# Design review: a nanobody against a Thorarchaeota NIPSNAP protein

The target was the NIPSNAP domain-containing protein from Candidatus Thorarchaeota.

Target sequence: MAIYMLYRTKSKDEKSGELNELREEFEGIYKKYKVNIIGFWETADDPSEVYYISKYEDEADYKSTTDQLRSDERYAELTKKLEEVRLDFQAVKLTPLWIPE

Starting nanobody, numbered sequentially along its chain: QVQLVESGGGLVQAGDSLRLSCAASGLTFSDYFMGWFRQAPGREREFVASISDSGNTYYGTDSVKGRFAISRDNAKNTMYLQMNSLKPEDTAVYYCAAINSDSFDPFWHYWGQGTQVTVSS

Backbone model:
Amino acid sequence: MAIYMLYRTKSKDEKSGELNELREEFEGIYKKYKVNIIGFWETADDPSEVYYISKYEDEADYKSTTDQLRSDERYAELTKKLEEVRLDFQAVKLTPLWIPE
Amino acid sequence: QVQLVESGGGLVQAGDSLRLSCAASGLTFSDYFMGWFRQAPGREREFVASISDSGNTYYGTDSVKGRFAISRDNAKNTMYLQMNSLKPEDTAVYYCAAINSDSFDPFWHYWGQGTQVTVSS
Repeated sequence: MAIYMLYRTKSKDEKSGELNELREEFEGIYKKYKVNIIGFWETADDPSEVYYISKYEDEADYKSTTDQLRSDERYAELTKKLEEVRLDFQAVKLTPLWIPE
Repeated sequence: QVQLVESGGGLVQAGDSLRLSCAASGLTFSDYFMGWFRQAPGREREFVASISDSGNTYYGTDSVKGRFAISRDNAKNTMYLQMNSLKPEDTAVYYCAAINSDSFDPFWHYWGQGTQVTVSS
């Protein structure tokens, strides 16, 4: 069963530029590990708040991918920087009810 | 209450070996992804090695690969870092970190206070 993960990050208002730079760097890491990113969005009229969704084939794919990410040196560096600028972070596991073509 | 306590640091000579230990309490150790980080003065904290709940091991840069070996003993709730052929550039405070393997959070949740490793030339 496919797994979708929804992530939300809210930064300090004065740090929204840094958040956007980090987002760009994270995209490179996700490409390196072939993470299936459905998209990145910002909240309308609020560049300090971003959302993204990733898709995994199943629980094993999710665990394998996240184990590799947690063990990547650049990923660890980027997540430390993210923690310094964030006010809030949420991750929600989603099970599809309907995915249009 | 989760606690991570590093031990085994100290002053050694270049070429020596040292084994660090991280004793964990307040958690079900076998459910946790464990890692070692280090920070030298004036530098950013860097990833050294990690070991998954399943025992898979991962290493940072080429400079530590082949010299350092991470391991865990779930019966003792302890993670180890064997450091061989130490160089002055390995001088740093070494931190142990943990995150539940089921966590969806990208941040390492628990950190130790660190143990100093100093390698003199």

All structures and binding outcomes described here were computed, and none was measured.

## The three CDR loops

The first design carried F33H in the binder's CDR1. The starting nanobody had no reliable placement on the target, so F33 had no assignable contacts. Here the mutation lowered predicted binding. The smaller, more polar histidine left the placement uncertain, and the starting sequence remained the parent, the best design so far.

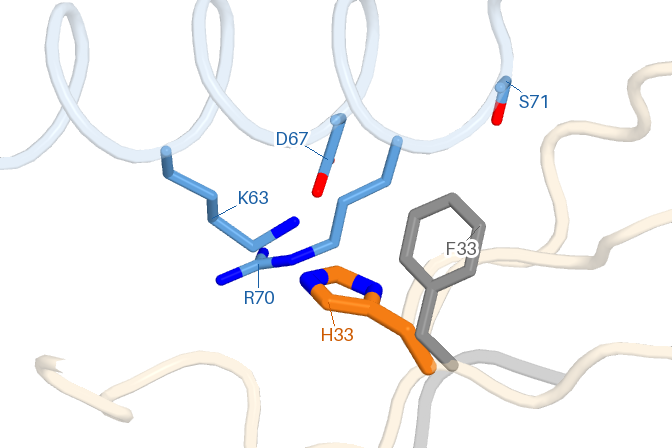
Binder mutation F33H, with the old side chain in gray, the new one in orange, and target K63, D67, R70 and S71 in blue. Only one of the repeated predictions is pictured each time, with dashes for its possible hydrogen bonds; the discussion ignores those that don't recur across predictions.

The next design combined D53I and Y58F in CDR2 with D105E in CDR3, all at positions without known partners. Once these were introduced, the nanobody became a weaker binder in the model. It had shed a charge and a hydroxyl and lengthened an acid, but without a credible complex no cause could be singled out.

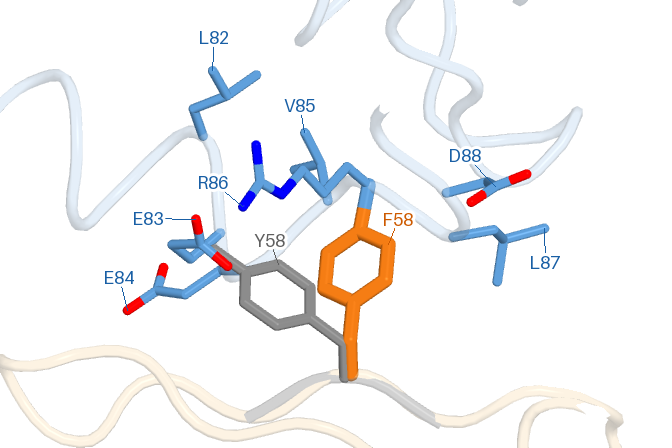
Y58F, with the old binder laid onto the new pose and target residues L82 through D88 drawn.

I99Q replaced a CDR3 isoleucine whose contacts were likewise undefined. Bearing this substitution, the nanobody was predicted to bind less strongly. Its docking stayed unresolved, so a preference for a nonpolar side chain here was only a guess.

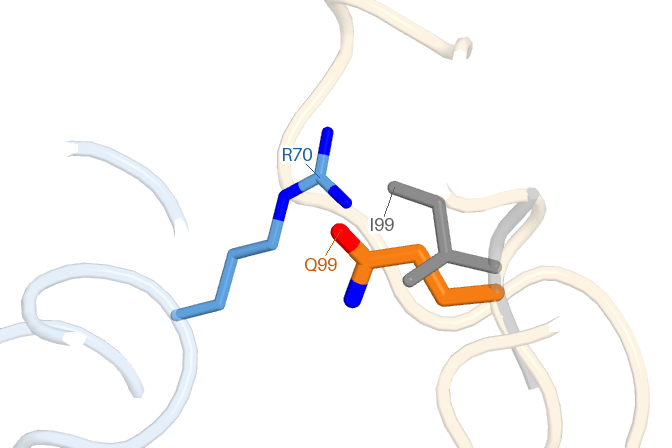
I99Q in the binder, shown with target R70.

F33W in CDR1 was then joined to S103V and D105V in CDR3, again with no established contacts to lose. Here the mutations lowered computed binding. The larger ring and the valines added hydrophobic surface without settling the binder on a site, and their effects could not be separated.

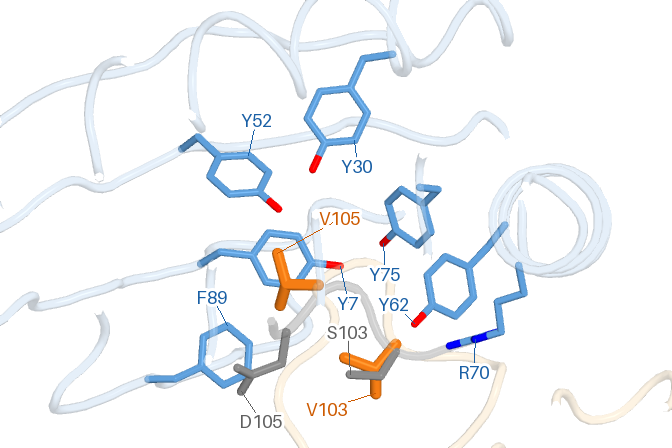
S103V and D105V, with the old binder laid onto the new pose, among target residues including Y7, Y62, R70, Y75 and F89.

F33Y and S103R added a hydroxyl to CDR1 and a positive charge to CDR3 of the same unplaced parent. Once they were introduced, the nanobody became a weaker predicted binder. No trustworthy interface emerged to explain why, and the starting sequence was kept.

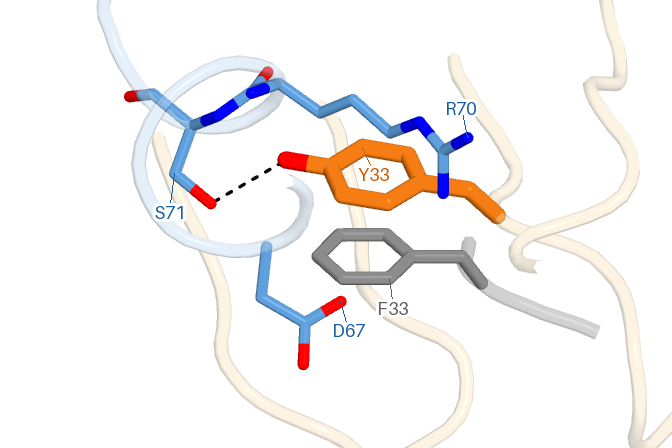
F33Y, shown with target D67, R70 and S71.

## The middle of CDR3 and position 33

F104P and P106L moved a proline within CDR3, removing a phenylalanine and adding a leucine. Neither old residue had a defined partner. Bearing both substitutions, the nanobody was predicted to bind more strongly, and this design became the parent. The model now placed it with confidence: P104 rested on A91 in a target strand, and L106 sat against the target's helical residues T66, L69 and Y75. The relocated proline may have reshaped the loop while leucine supplied a hydrophobic anchor, although neither mutation was tested alone.

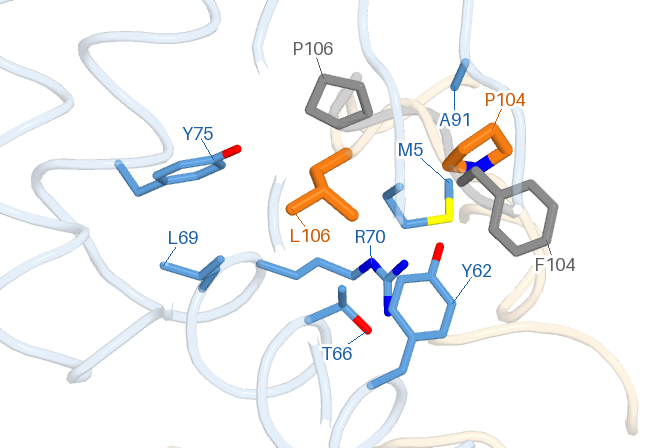
F104P and P106L, with target residues including T66, L69, Y75 and A91.

F33W was next made on its own. In the new parent, binder F33 lay against target D67 and R70. Here the mutation sharply lowered predicted binding. The complex lost its defined arrangement, suggesting that the indole was too large for the space the phenyl ring had filled.

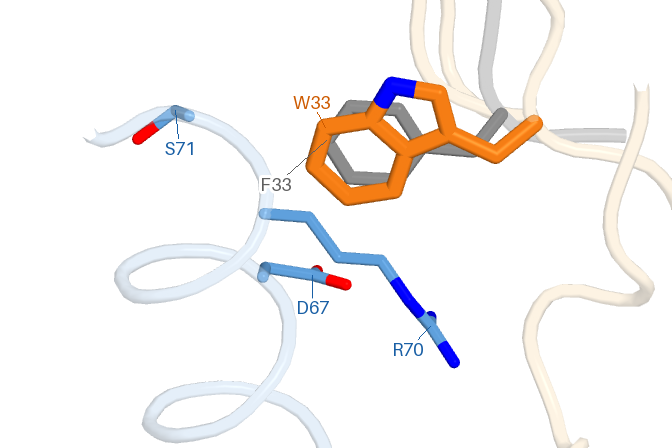
F33W, shown with target D67, R70 and S71.

S103D changed a CDR3 serine that only grazed target R70. Once it was introduced, the nanobody became a tighter binder in the model, and the mutation was carried forward. D103 also made only marginal contact with R70, so direct contacts did not explain the gain. A negative charge near the arginine may have helped at a distance, or aspartate may have steadied the loop.

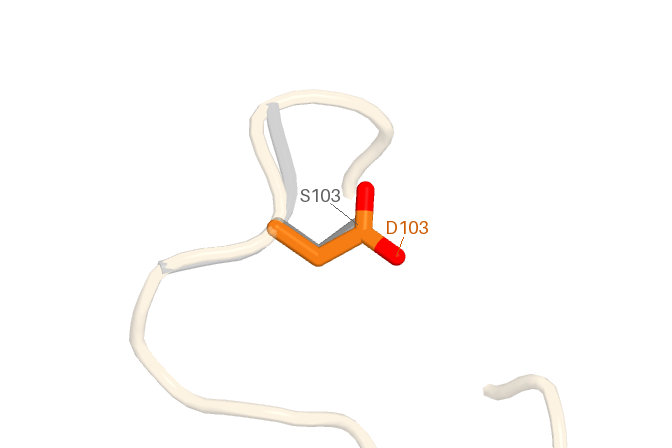
S103D in the binder, with no target residue close enough to be drawn.

## The surfaces around target D67, R70 and R86

Y58E replaced the CDR2 tyrosine that lay across target D67, Q68 and S71. Bearing this substitution, the nanobody was predicted to bind far less strongly. It could no longer be placed reliably. Glutamate probably gave up the ring's broad contact with the helix while bringing a negative charge toward D67.

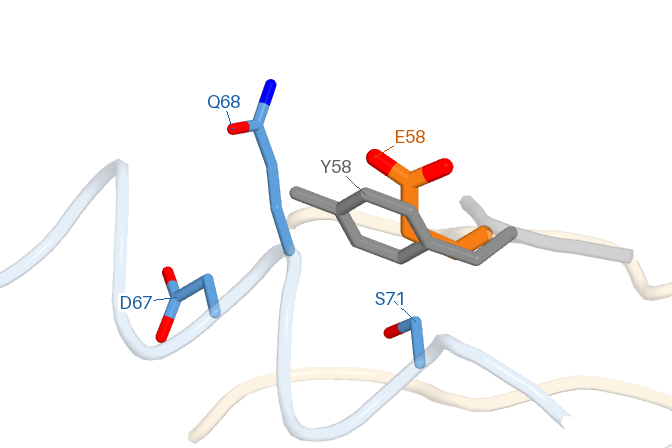
Y58E, shown with target D67, Q68 and S71.

F33Y returned as a single mutation, altering the CDR1 ring that met target D67 and R70. Here it greatly lowered computed binding, and the docking again became uncertain. Together with the tryptophan result, this suggested a close fit around phenylalanine, with little tolerance for even an added hydroxyl.

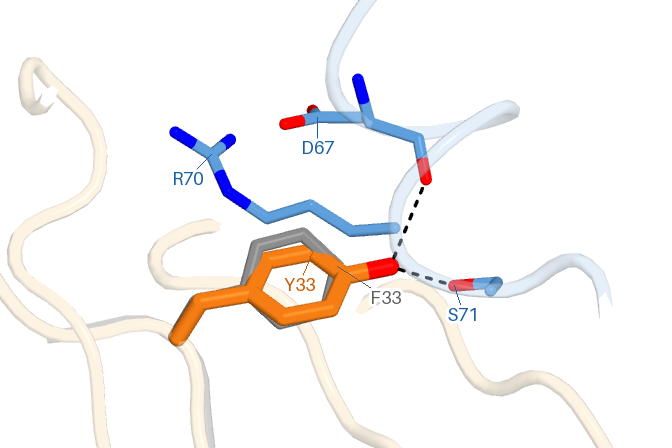
F33Y in the binder, with target D67, R70 and S71 drawn.

D105E lengthened a CDR3 aspartate that formed a salt bridge with target R86 and leaned on F89. Once it was introduced, the nanobody became a much weaker predicted binder. E105 retained both interactions, so the contacts did not account for the loss. One possibility was that accommodating the extra methylene strained the loop beside P104 and L106.

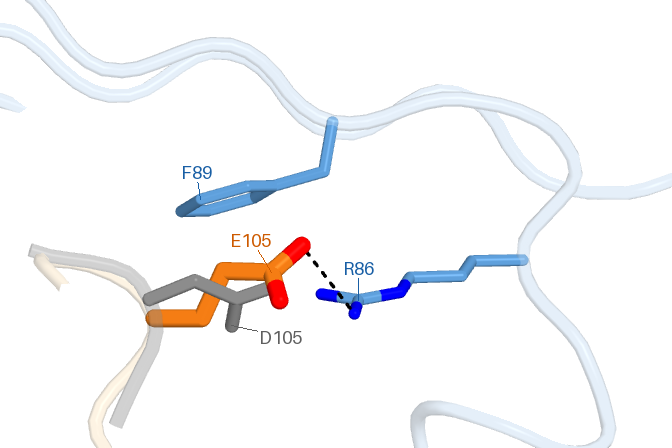
D105E, shown with target R86 and F89.

I99V trimmed a CDR3 isoleucine that had only a glancing contact with target R70. Bearing this substitution, the nanobody bound more strongly in the model and became the new parent. Although smaller, V99 made fuller contact with R70. Valine may have let the loop settle closer while preserving the nonpolar character that glutamine had removed.

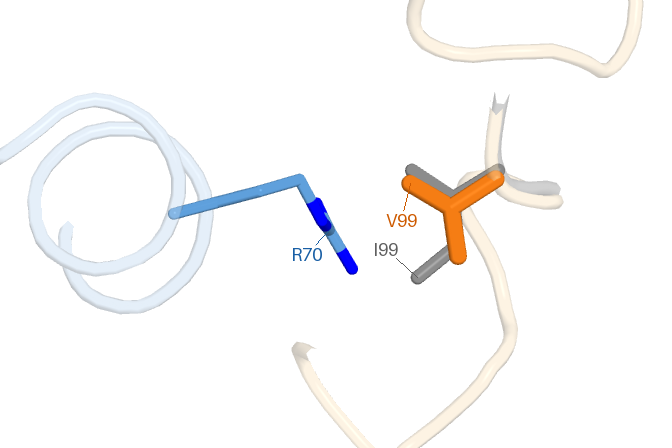
I99V in the binder, shown with target R70.

## CDR3 beside target E83 and CDR2 beside target K63

F107R replaced a CDR3 phenylalanine that rested against target T79, L82, E83 and R86. Here the mutation kept predicted binding about steady, and the parent was retained. R107 lay against E83 and formed a salt bridge with it, but also approached the positive R86. Elsewhere, target R70 gained a backbone hydrogen bond with binder S101 and contact with L106, while losing its packing with V99. The new attractions may have roughly offset the lost packing and the repulsion.

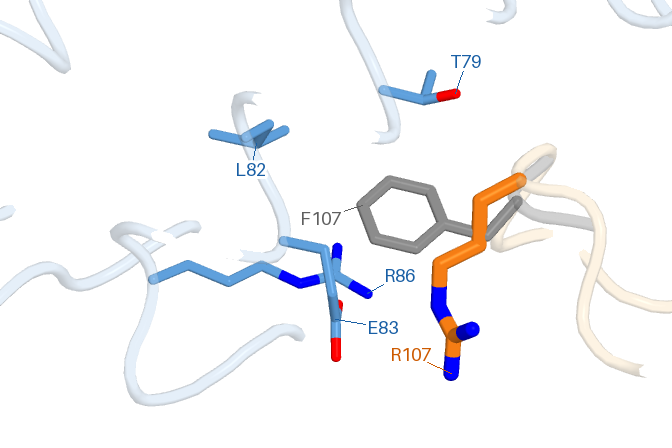
F107R, shown with target T79, L82, E83 and R86.

D53L in CDR2 came with N100R and P104I in CDR3. In the parent, D53 formed a salt bridge with target K63 while lying near the like-charged D67, N100 skimmed target R70, and P104 sat on target A91. Once the mutations were introduced, the nanobody became a far weaker binder in the model, with no dependable placement. The lost salt bridge, a positive charge near R70 and the loss of proline's backbone restraint were all plausible causes.

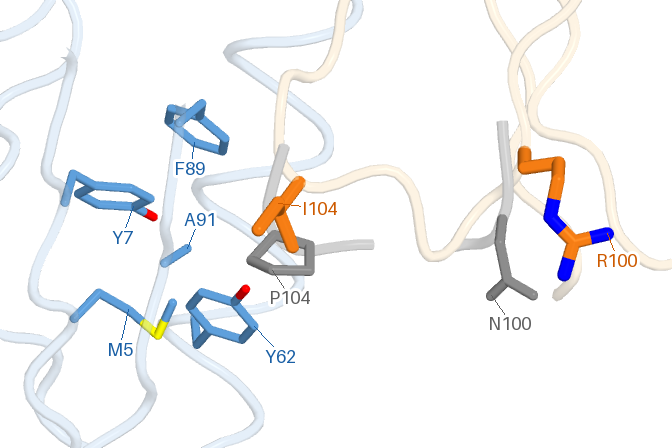
P104I and N100R, shown with target M5, Y7, Y62, F89 and A91.

S54D and N56T in CDR2 were combined with F107R. Binder S54 scarcely reached target K63, N56 had no consistent partner, and F107 still met target T79, L82, E83 and R86. Bearing these substitutions, the nanobody was predicted to bind more strongly, and all three entered the parent.

D54 pressed against K63 and formed a salt bridge with it despite the nearby target D67, while T56 remained without a steady contact. R107 touched T79 and paired with E83, still close to R86. Binder S52 gained hydrogen bonds to K63 and D67, and framework F47 gained a backbone hydrogen bond to target E73, although V99 lost its packing with target R70. Since F107R alone had been neutral, the pairing with K63 was a plausible source of the gain, but S54D was never isolated.

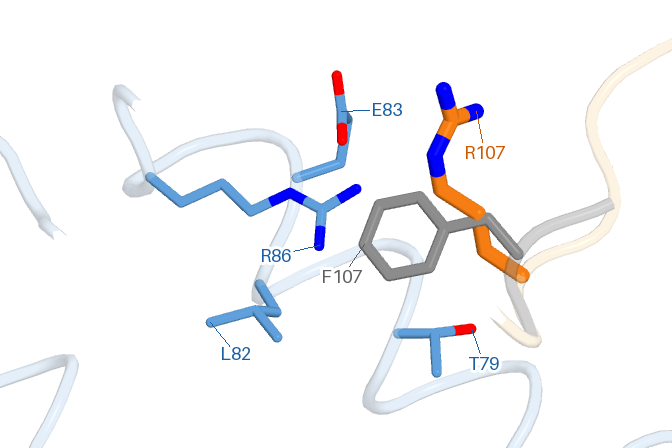
F107R in the binder, with target T79, L82, E83 and R86 drawn.

D54W, P104Y and R107H put aromatic rings at positions that had engaged target K63, A91, and T79 and E83, respectively. Here the mutations lowered predicted binding by a wide margin. W54 and H107 still touched K63 and E83, but their salt bridges were gone, as were the hydrogen bonds of binder S52. Y104 reached target M5 and K93 as well as A91. That wider contact apparently could not make up for the lost polar interactions or a change in loop shape.

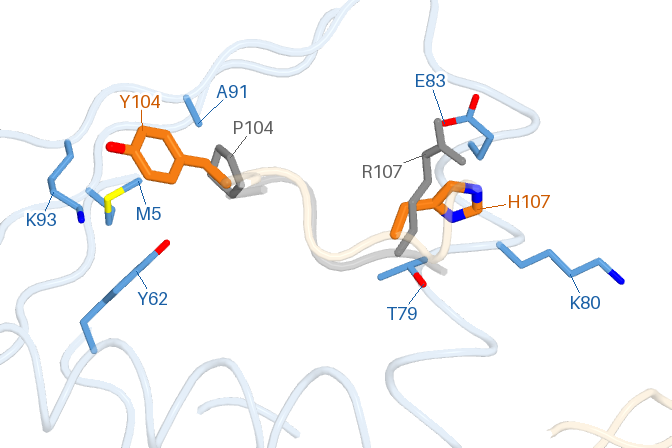
P104Y and R107H, with target residues including M5, T79, E83, A91 and K93.

## Binder positions 53, 58, 102 and 107

D53E and Y58H in CDR2 were made with D102Y in CDR3. D53 had paired with target K63, Y58 had covered target D67, Q68 and S71, and D102 had brushed target R70. Once these mutations were introduced, the nanobody became a weaker predicted binder. E53 kept the salt bridge and avoided D67, but H58 lost Q68 and Y102 found no lasting partner. Binder S52 also lost its hydrogen bonds, and D54 its packing against K63. A disturbed CDR2 fit may have outweighed the relief from repulsion, though no single mutation could be blamed.

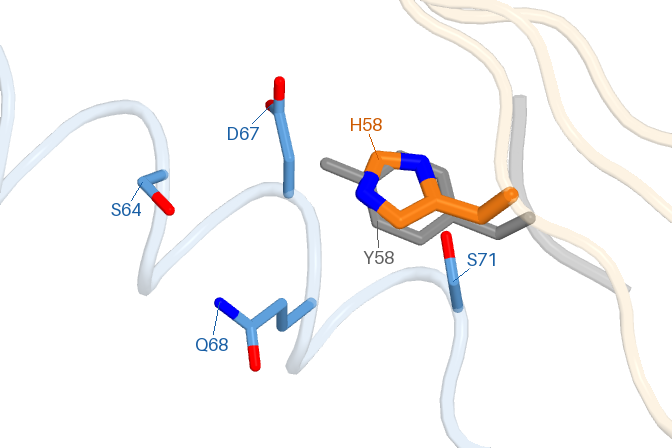
Y58H, shown with target S64, D67, Q68 and S71.

R107K exchanged the arginine that touched target T79 and paired with E83 near R86. Bearing this substitution, the nanobody bound with essentially unchanged predicted strength, and the parent kept arginine. K107 lay against E83 without the salt bridge, the T79 contact or the close approach to R86. As with phenylalanine, gains and losses at this position seemed to balance.

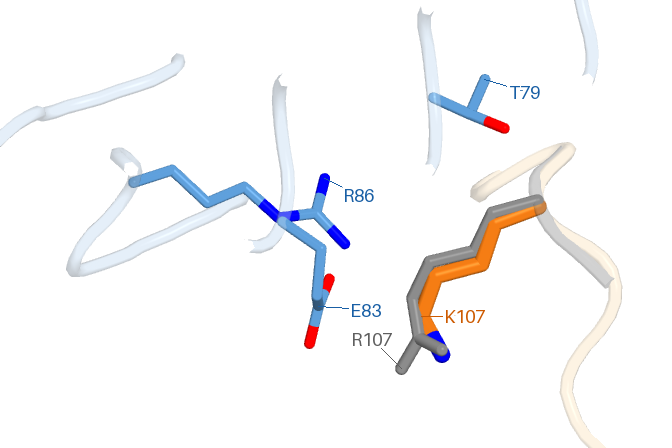
R107K, shown with target T79, E83 and R86.

D102N removed the charge from a CDR3 residue at the fringe of target R70. Here the mutation kept computed binding about level, and the parent stood. N102 made the same faint contact, suggesting that this charge contributed little.

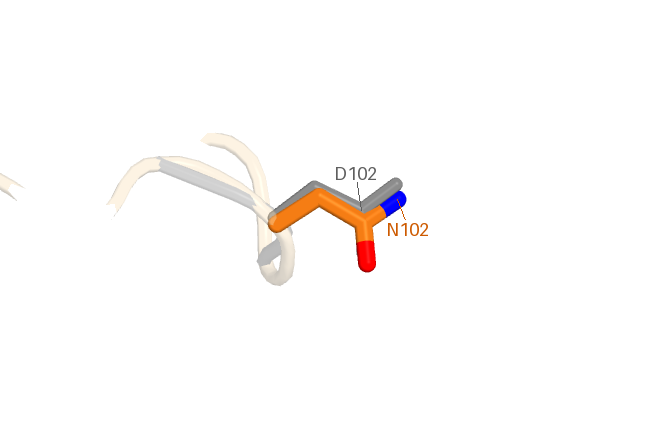
D102N in the binder, with no target residue near enough to be drawn.

## The interface as a whole

The best design carried S54D, N56T, I99V, S103D, F104P, P106L and F107R. It was predicted to bind far more strongly than the starting nanobody, through a confidently modelled interface.

Final sequence: QVQLVESGGGLVQAGDSLRLSCAASGLTFSDYFMGWFRQAPGREREFVASISDDGTTYYGTDSVKGRFAISRDNAKNTMYLQMNSLKPEDTAVYYCAAVNSDDPDLRWHYWGQGTQVTVSS

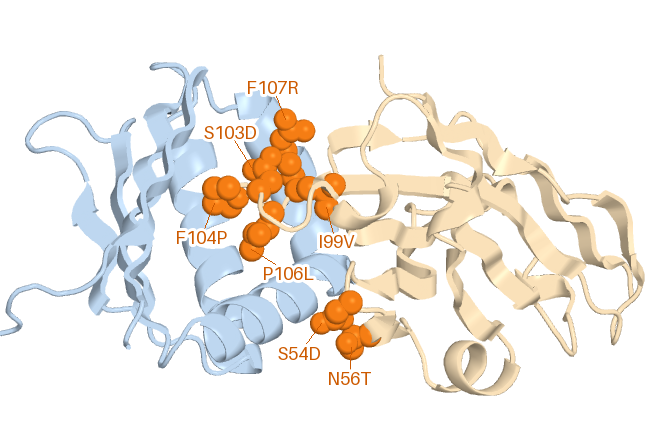
The whole final complex, with the target in pale blue, the binder in pale orange and the side chains that differ from the start as orange spheres.

In CDR3, the predictions favored proline at 104 against target A91 together with an aliphatic leucine at 106 against target T66, L69, R70 and Y75. Between them, they favored a short aspartate at 105 paired with target R86. Target R70 was a hub, making backbone hydrogen bonds with binder S101 and D103, while binder W108 lay against it and hydrogen-bonded to its backbone. A small nonpolar valine at 99 and an aspartate at 103 each improved predicted binding on their own.

Along the target helix from K63 to S71, the predictions favored phenylalanine at binder position 33, tyrosine at 58 and short polar side chains in CDR2. Binder D53 and D54 paired with K63, S52 hydrogen-bonded to K63 and D67, and S50 to S71. In the framework, F37 met target A76, and F47 met target S71 and E73. Framework E44, R45 and E46 sat near the like-charged target E77, K80 and E73, respectively, and were never varied.

The predictions tolerated phenylalanine, arginine or lysine at binder position 107, and aspartate or asparagine at 102. They argued most clearly against enlarging F33, putting glutamate at 58 or lengthening D105. Combinations that traded P104 and a salt bridge to target K63 for bulkier hydrophobic residues were also strongly disfavored.